Side-chain swaps in a nanobody against a bacterial HicB family protein

The target was a bacterial HicB family protein: MDVNKYTYKVFWSEEDQEYVATVAEFPSLSWLASDRQKAESGLLHLVAEVIEDLEQNGEKAPVPLG

The starting nanobody, numbered sequentially along its chain, was: EVQLVESGGGLVQPGGSLRLSCAASGRTSGIAAMGWFRQAPGQEREFVALITLRRGFTDYSDSAKGRFTISRDNAKNTVYLQMNSLKPEDTGVYFCAAQDYRGLGKYYWGQGTQVTVSS

The two are predicted to dock like this:
């Protein structure tokens, strides 16, 4: 599964005073970081681990939206 | 449901060390990452450290780098924050957080443990 095909967004959160990366296909996941690139990198690592867990449990990962 | 219980907070002198623990219980099979945030009185909650549980990828805030180490013990569903070279600026309530990709929200939060660094 190519995690780069998922839909990612990064935005500044005034409430958290951090950049927040999110992914549309996994709405409960996010990664907070002090700069945009760290937020994106952290979320990519998290998504890869979640996909690995789903596959080991015999579950299907979400289909990329675009 | 996921429940998080923090421990290890306390009063320590500047330059000292503390080790925080956060034990997760309940429906833990979907937890993919855990971490620590802190909040001083009158301030916004701020990110301290995160770790992914399967591969152990870590990230730290700039203020934590080089002084704090996050680690995990998957057999106990527990993460730790080793805090060294503590400064008065580190004073606050430290909250454990967990991300459950099967859960009902973005984060589950513990009740917090107080860390006070004072001479």

All structures and binding outcomes described here were predicted by computer, and none was measured in an experiment.

The first candidate carried T52P in the binder's CDR2 loop, where Thr52 rested against target Trp31 and Leu46 and hydrogen-bonded to Glu49. It was predicted to bind much more weakly than the starting sequence, and no reliable complex emerged. Proline lacks threonine's hydroxyl and restricts the backbone, and either difference could have mattered.

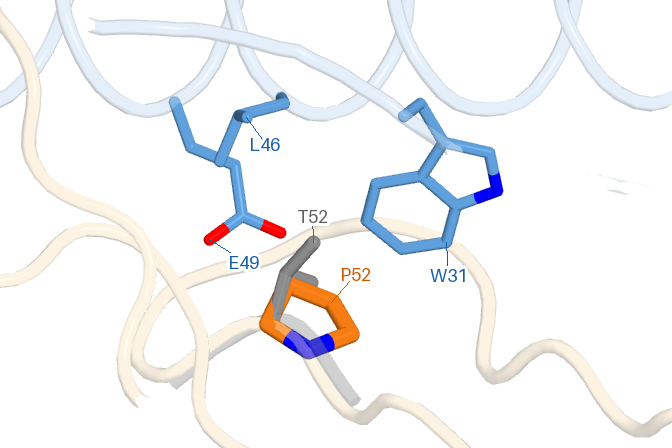
T52P overlaid on the parent's pose, with the old side chain gray, the new one orange and target Trp31, Leu46 and Glu49 blue. Throughout, dashed lines are the polar contacts of just the one model drawn; the description keeps to bonds found in a majority of the models.

In CDR1, A32W replaced an alanine that only grazed target Leu46, Glu49 and Val50. This candidate was predicted to bind more weakly. Its placement was uncertain, but the indole ring may have been too bulky to fit beside the target helix.

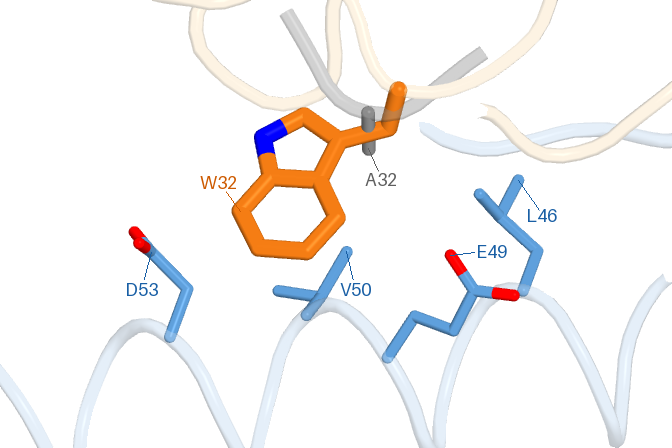
A32W beside target Leu46, Glu49, Val50 and Asp53.

F57L, K106P and Y107F came together. Binder Phe57 lay against target Trp31, Gly42 and His45. In CDR3, Lys106 brushed target Ser28 and Ser30, while Tyr107 hydrogen-bonded to target Ser30 and touched Leu32. Predicted binding was much weaker, with no dependable pose. Losing the ring at 57 or constraining CDR3 with proline could have hurt, but the effects were inseparable.

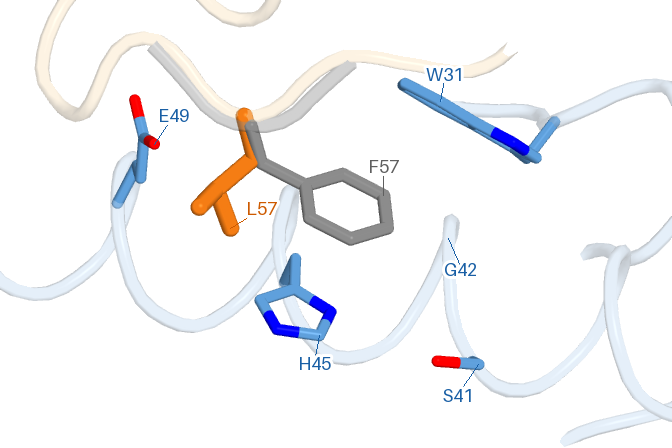
F57L on the parent's pose, near target Trp31, Gly42 and His45.

Another candidate combined T52P, G56L and F57I, changing the binder's threonine and phenylalanine beside target Trp31 and a glycine that skimmed target Glu49. It was predicted to bind much more weakly and could not be placed reliably. T52P had done that alone, so little could be learned about its companions.

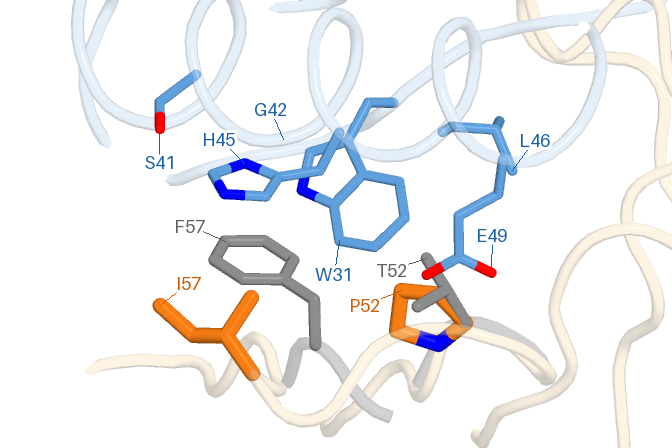
F57I and T52P on the parent's pose, with target Trp31, His45, Leu46 and Glu49.

T52I exchanged the threonine bonded to target Glu49 for a similarly branched, nonpolar residue. The prediction was for much weaker binding, without a trustworthy structure. Since isoleucine lacks proline's backbone restriction, the result suggested that threonine's hydroxyl or small size was important.

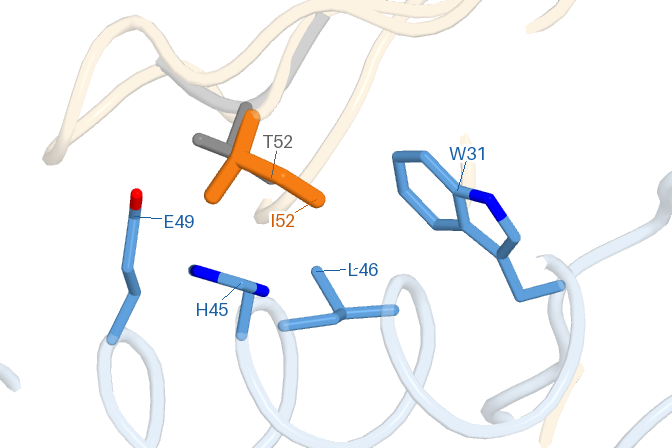
T52I on the parent's pose, among target Trp31, His45, Leu46 and Glu49.

R54I replaced a CDR2 arginine that lay along target Glu49, Glu52 and Asp53, salt-bridging to Asp53 and hydrogen-bonding to Gln56. The candidate was predicted to bind about as tightly as the parent sequence and was not kept. Isoleucine preserved the packing and a backbone hydrogen bond to target Glu49, although arginine's polar links disappeared, as did a hydrogen bond from binder Asp59 to target Trp31. Those links may have added little.

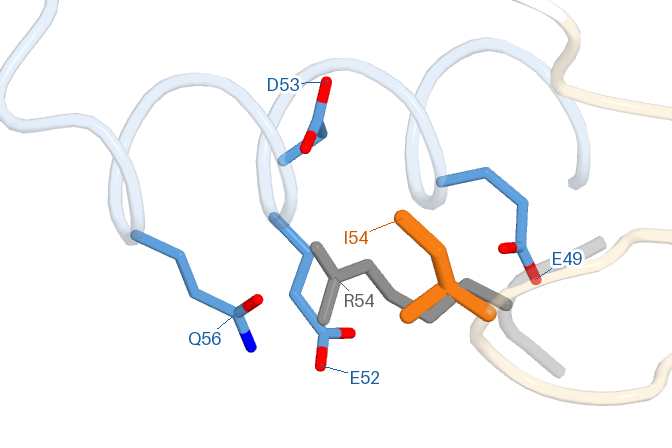
R54I against target Glu49, Glu52, Asp53 and Gln56.

With T52D, aspartate took the place of the threonine touching target Trp31, Leu46 and Glu49. This version was predicted to bind much more weakly, and its pose was unresolved. Repulsion from target Glu49 was plausible, on top of the hydroxyl loss shared with proline and isoleucine.

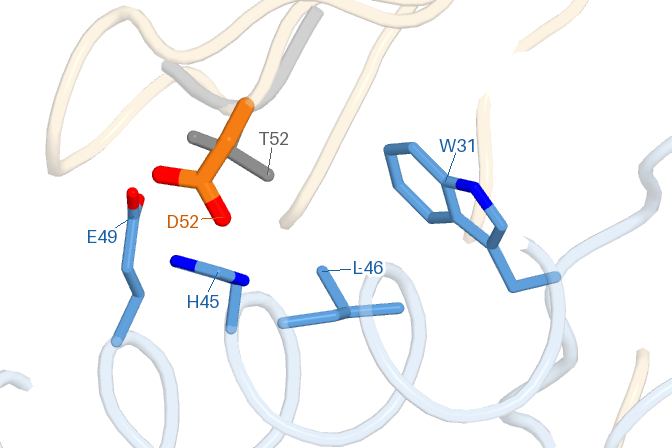
T52D on the parent's pose, near target Trp31, His45, Leu46 and Glu49.

G103T changed a CDR3 glycine that had no consistent contact with the target. The candidate was predicted to bind much more tightly and became the parent sequence. Thr103 made a backbone hydrogen bond to target Ser28, while binder Tyr101 lost its own. Binder Ala33 also settled against target Leu46 and binder Arg54 gained a salt bridge to target Glu52, though binder Asp59 lost its bond to target Trp31. Replacing a flexible glycine may have steadied the loop.

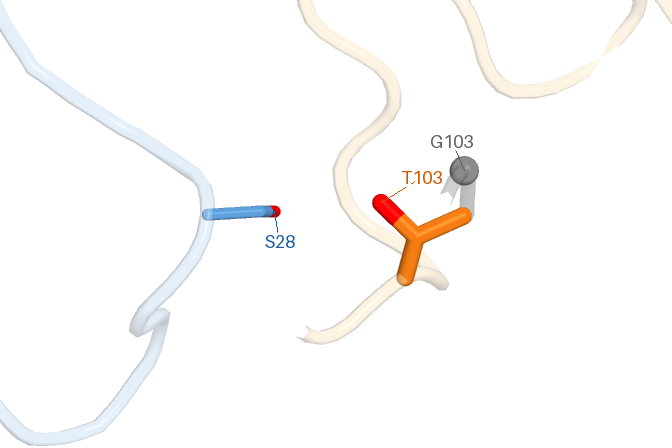
G103T next to target Ser28.

F57Y added a hydroxyl to the binder ring lying on target Trp31, Gly42 and His45. Predicted binding was essentially unchanged, and the parent sequence stayed. Tyrosine touched the same residues, suggesting that the ring did the work.

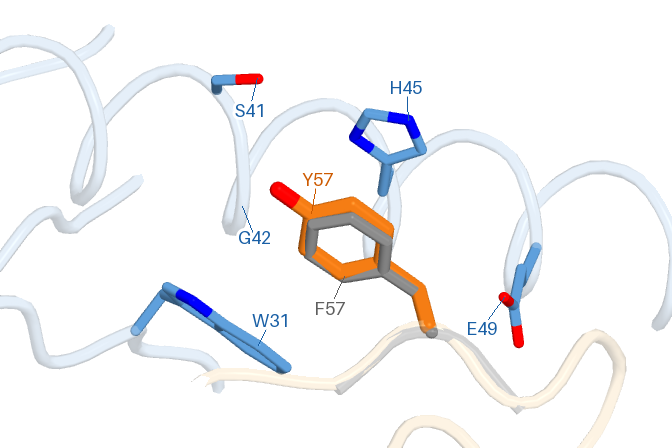
F57Y beside target Trp31, Gly42 and His45.

G105I altered a CDR3 glycine in faint contact with target Ser28. The resulting nanobody was predicted to bind much more tightly, and the swap was carried forward. Ile105 itself still hardly reached the target, but neighboring Lys106 gained a hydrogen bond to the backbone of target Pro27. The benefit was probably indirect, with the branched residue favoring a useful loop shape.

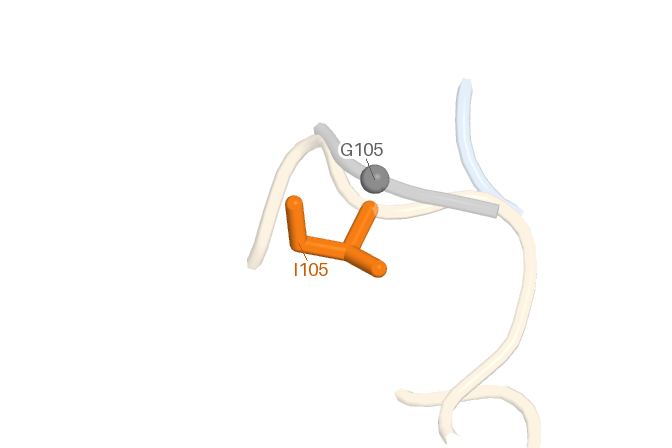
G105I, with no target residue near enough to be drawn.

R54L, Y101W and I105H were then combined. Binder Arg54 engaged target Glu49, Glu52, Asp53 and Gln56, CDR3 Tyr101 nestled against target Leu29, Val50, Asp53 and Leu54, and binder Ile105 grazed target Ser28. The candidate was predicted to bind much more weakly. The new leucine stayed against target Glu49 and Glu52 without the salt bridges, the tryptophan traded target Asp53 for Phe26, and the histidine made little contact. Lost charge pairing or a reshaped CDR3 might have contributed, but neither was isolated.

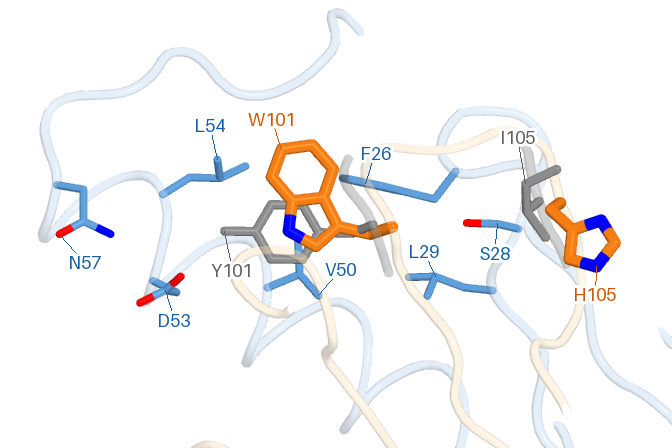
Y101W and I105H with target Phe26, Ser28, Leu29, Val50, Asp53 and Leu54.

Next came F57M, D100T and I105F. Binder Phe57 covered target Trp31, Gly42 and His45, CDR3 Asp100 made a backbone hydrogen bond to target Ser28, and binder Ile105 brushed that serine. Much weaker binding was predicted, with no credible pose. Flexible methionine may have been a poor substitute for a flat ring, though either CDR3 swap could also have been responsible.

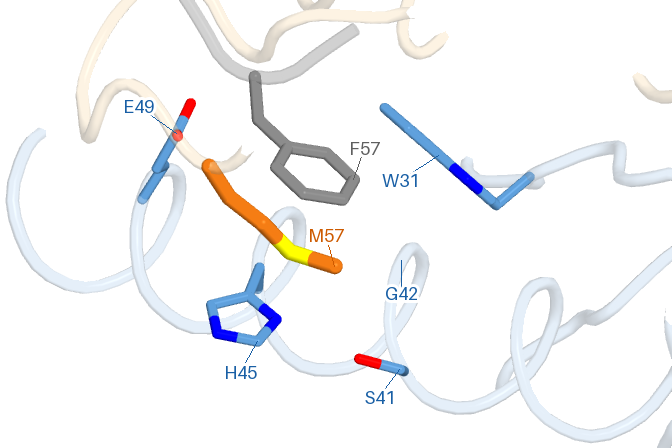
F57M near target Trp31, Gly42 and His45.

A33E put glutamate where a CDR1 alanine touched target Leu46. It was predicted to bind more weakly. Glu33 reached target Trp31 as well as Leu46, and binder Gln99 gained hydrogen bonds to target Ser30 and the Ser28 backbone. However, binder Tyr101 lost its packing against target Asp53, and binder Tyr107 its bond to target Ser30. Placing a charge against nonpolar side chains probably cost more than the new contacts returned.

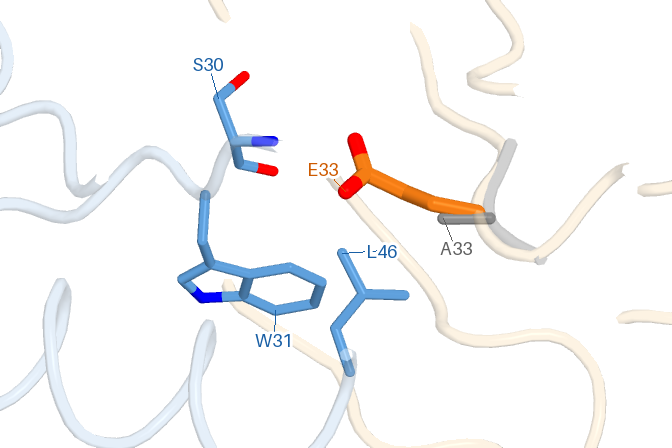
A33E among target Ser30, Trp31 and Leu46.

Y101W, now alone, enlarged the binder ring against target Leu29, Val50, Asp53 and Leu54. The candidate was predicted to bind about as well as the parent sequence and was set aside. Tryptophan again exchanged target Asp53 for Phe26. This largely hydrophobic patch seemed to accept either ring, which pointed to R54L, I105H or their combination with Y101W as the earlier problem.

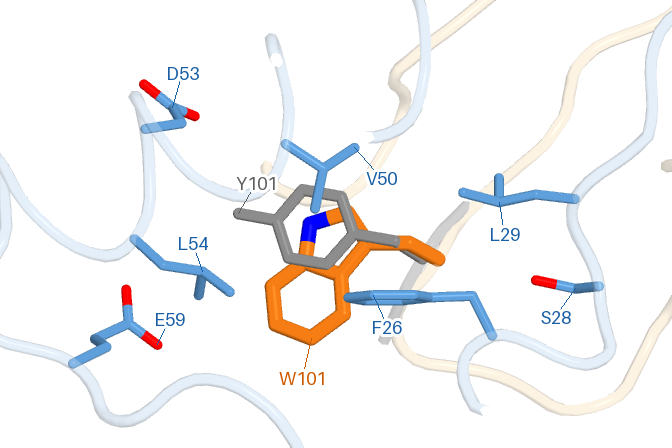
Y101W against target Phe26, Leu29, Val50, Asp53 and Leu54.

R55Y, F57Y and Y107F arrived together. CDR2 Arg55 touched target Glu49, made a backbone hydrogen bond to it and salt-bridged to Glu52. Binder Phe57 lay on target Trp31, Gly42 and His45, and binder Tyr107 hydrogen-bonded to target Ser30. This candidate was predicted to bind more tightly, and all three swaps entered the parent sequence. Tyr55 kept the links to target Glu49 while resting on Glu52 and hydrogen-bonding to it, Tyr57 retained its neighbors, and Phe107 leaned on target Leu32. Binder Asp59 regained its bond to target Trp31, while binder Arg54 lost its packing against target Asp53. Since F57Y had been neutral earlier, better packing at 55 or 107 seemed likelier to explain the gain, though neither was tested alone.

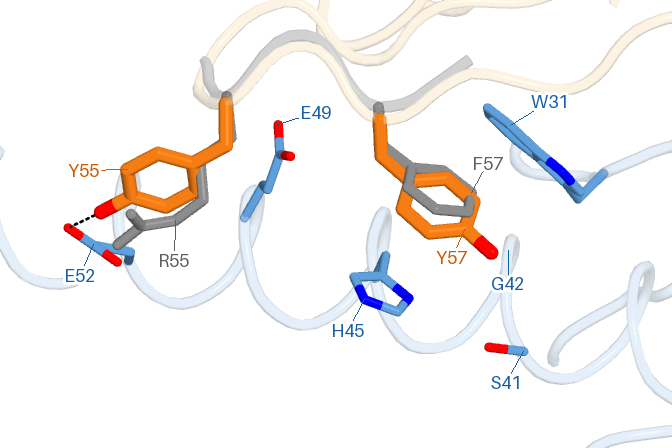
F57Y and R55Y with target Trp31, Gly42, His45, Glu49 and Glu52.

T58F replaced a CDR2 threonine that scarcely reached target Trp31. Predicted binding stayed about level, and the swap was dropped. Phenylalanine made equally marginal contact, and binder Asp59 lost its hydrogen bond to that tryptophan. The added bulk apparently found nothing useful to rest on.

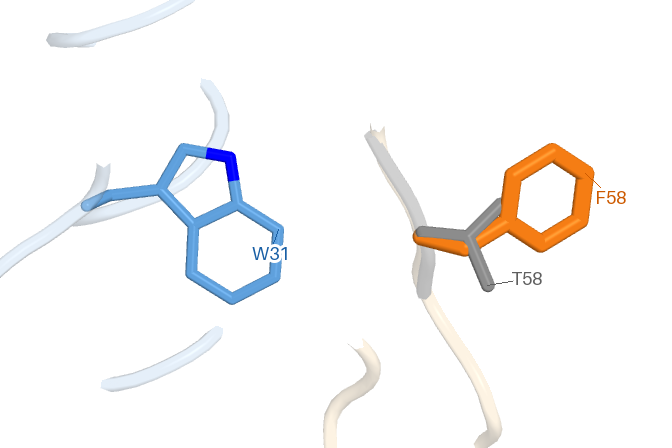
T58F near target Trp31.

T52K, G56Q and D100Y changed the binder's threonine bonded to target Glu49, its glycine grazing the same glutamate, and its aspartate with a backbone bond to target Ser28. The candidate was predicted to bind much more weakly and had no well-defined pose. That fitted a need for threonine at 52, even over a positive charge near the glutamate, although the other swaps clouded the inference.

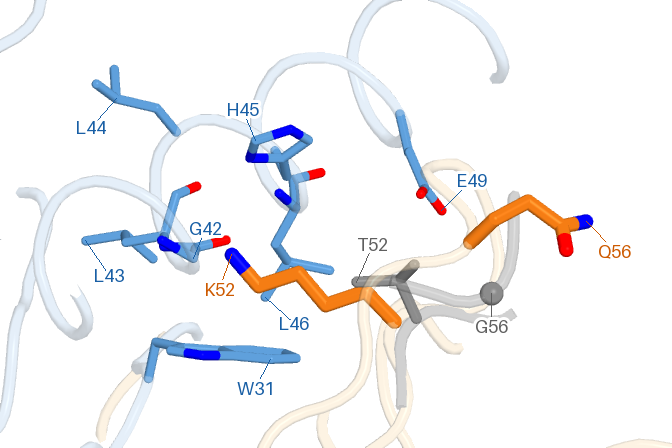
T52K and G56Q on the parent's pose, with target Trp31, His45, Leu46 and Glu49.

A33G, Y57R and R102S spanned the binder's three CDRs. Ala33 touched target Leu46, Tyr57 covered target Trp31, Gly42 and His45, and Arg102 salt-bridged to target Glu59. Binding was predicted to be much weaker, and the complex could not be modelled with confidence. Each swap removed a contacting side chain, so any could have contributed.

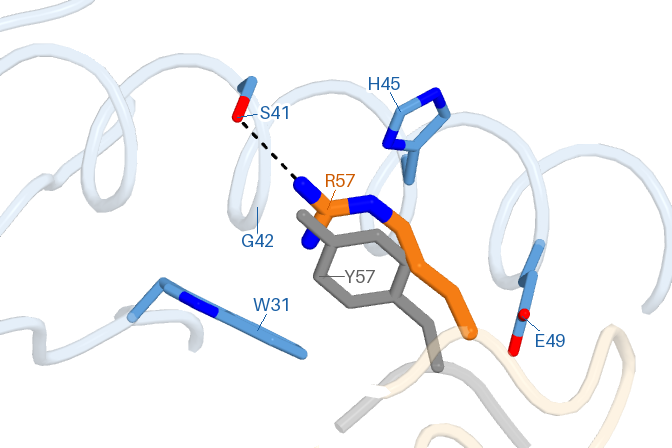
Y57R beside target Trp31, Gly42 and His45.

L53N, K106H and F107Y formed another candidate. CDR2 Leu53 skimmed target Glu49, binder Lys106 hydrogen-bonded to the backbone of target Pro27, and binder Phe107 rested on target Leu32. It was predicted to bind much more weakly. Asn53 remained marginal and His106 kept the bond, but Tyr107 only brushed target Ser30 and Leu32. Binder Ala33 also lost its packing against target Leu46, and binder Asp59 its bond to target Trp31. The interface seemed to have loosened broadly, with no single swap clearly at fault.

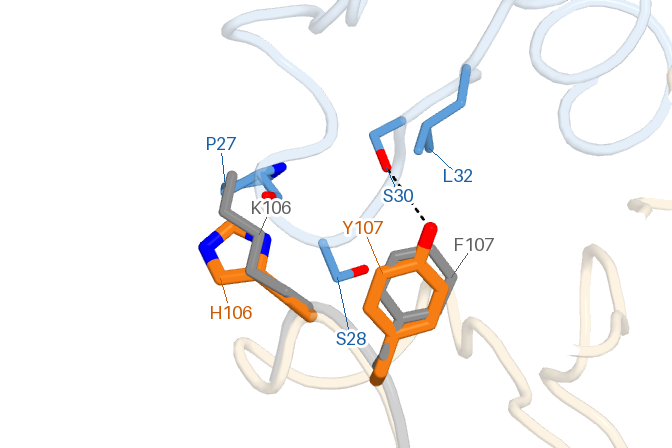
K106H and F107Y near target Pro27, Ser28, Ser30 and Leu32.

The best design overall carried R55Y, F57Y, G103T, G105I and Y107F. It had a confidently modelled interface and was predicted to bind much more tightly than the starting nanobody.

Its sequence was: EVQLVESGGGLVQPGGSLRLSCAASGRTSGIAAMGWFRQAPGQEREFVALITLRYGYTDYSDSAKGRFTISRDNAKNTVYLQMNSLKPEDTGVYFCAAQDYRTLIKFYWGQGTQVTVSS

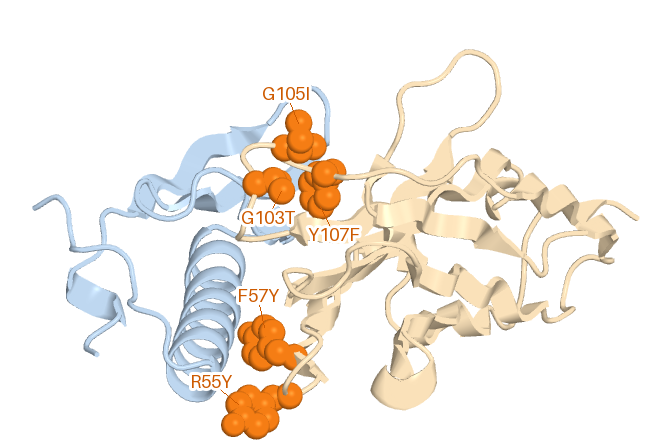
The whole final complex, with the target pale blue, the binder pale orange and side chains that differ from the start as orange spheres.

Against target Trp31 and the helix bearing Glu49, the predictions favored a binder with threonine at 52, phenylalanine or tyrosine at 57, and small alanines at 32 and 33. Either tyrosine or tryptophan at binder position 101 suited the patch around target Leu29, Val50 and Leu54. Binder Tyr55 and Phe107 were favored as part of a combination, with Phe107 joining framework Phe37 and Phe47 around target Leu32. The largest predicted gains came from replacing CDR3 glycines with the branched Thr103 and Ile105, near target Pro27 and Ser28.

The predictions argued against replacing binder Thr52, adding bulk at 32 or putting a negative charge at 33. Removing the ring at 57 or replacing Ile105 also looked unfavorable, although those swaps were seen only alongside others.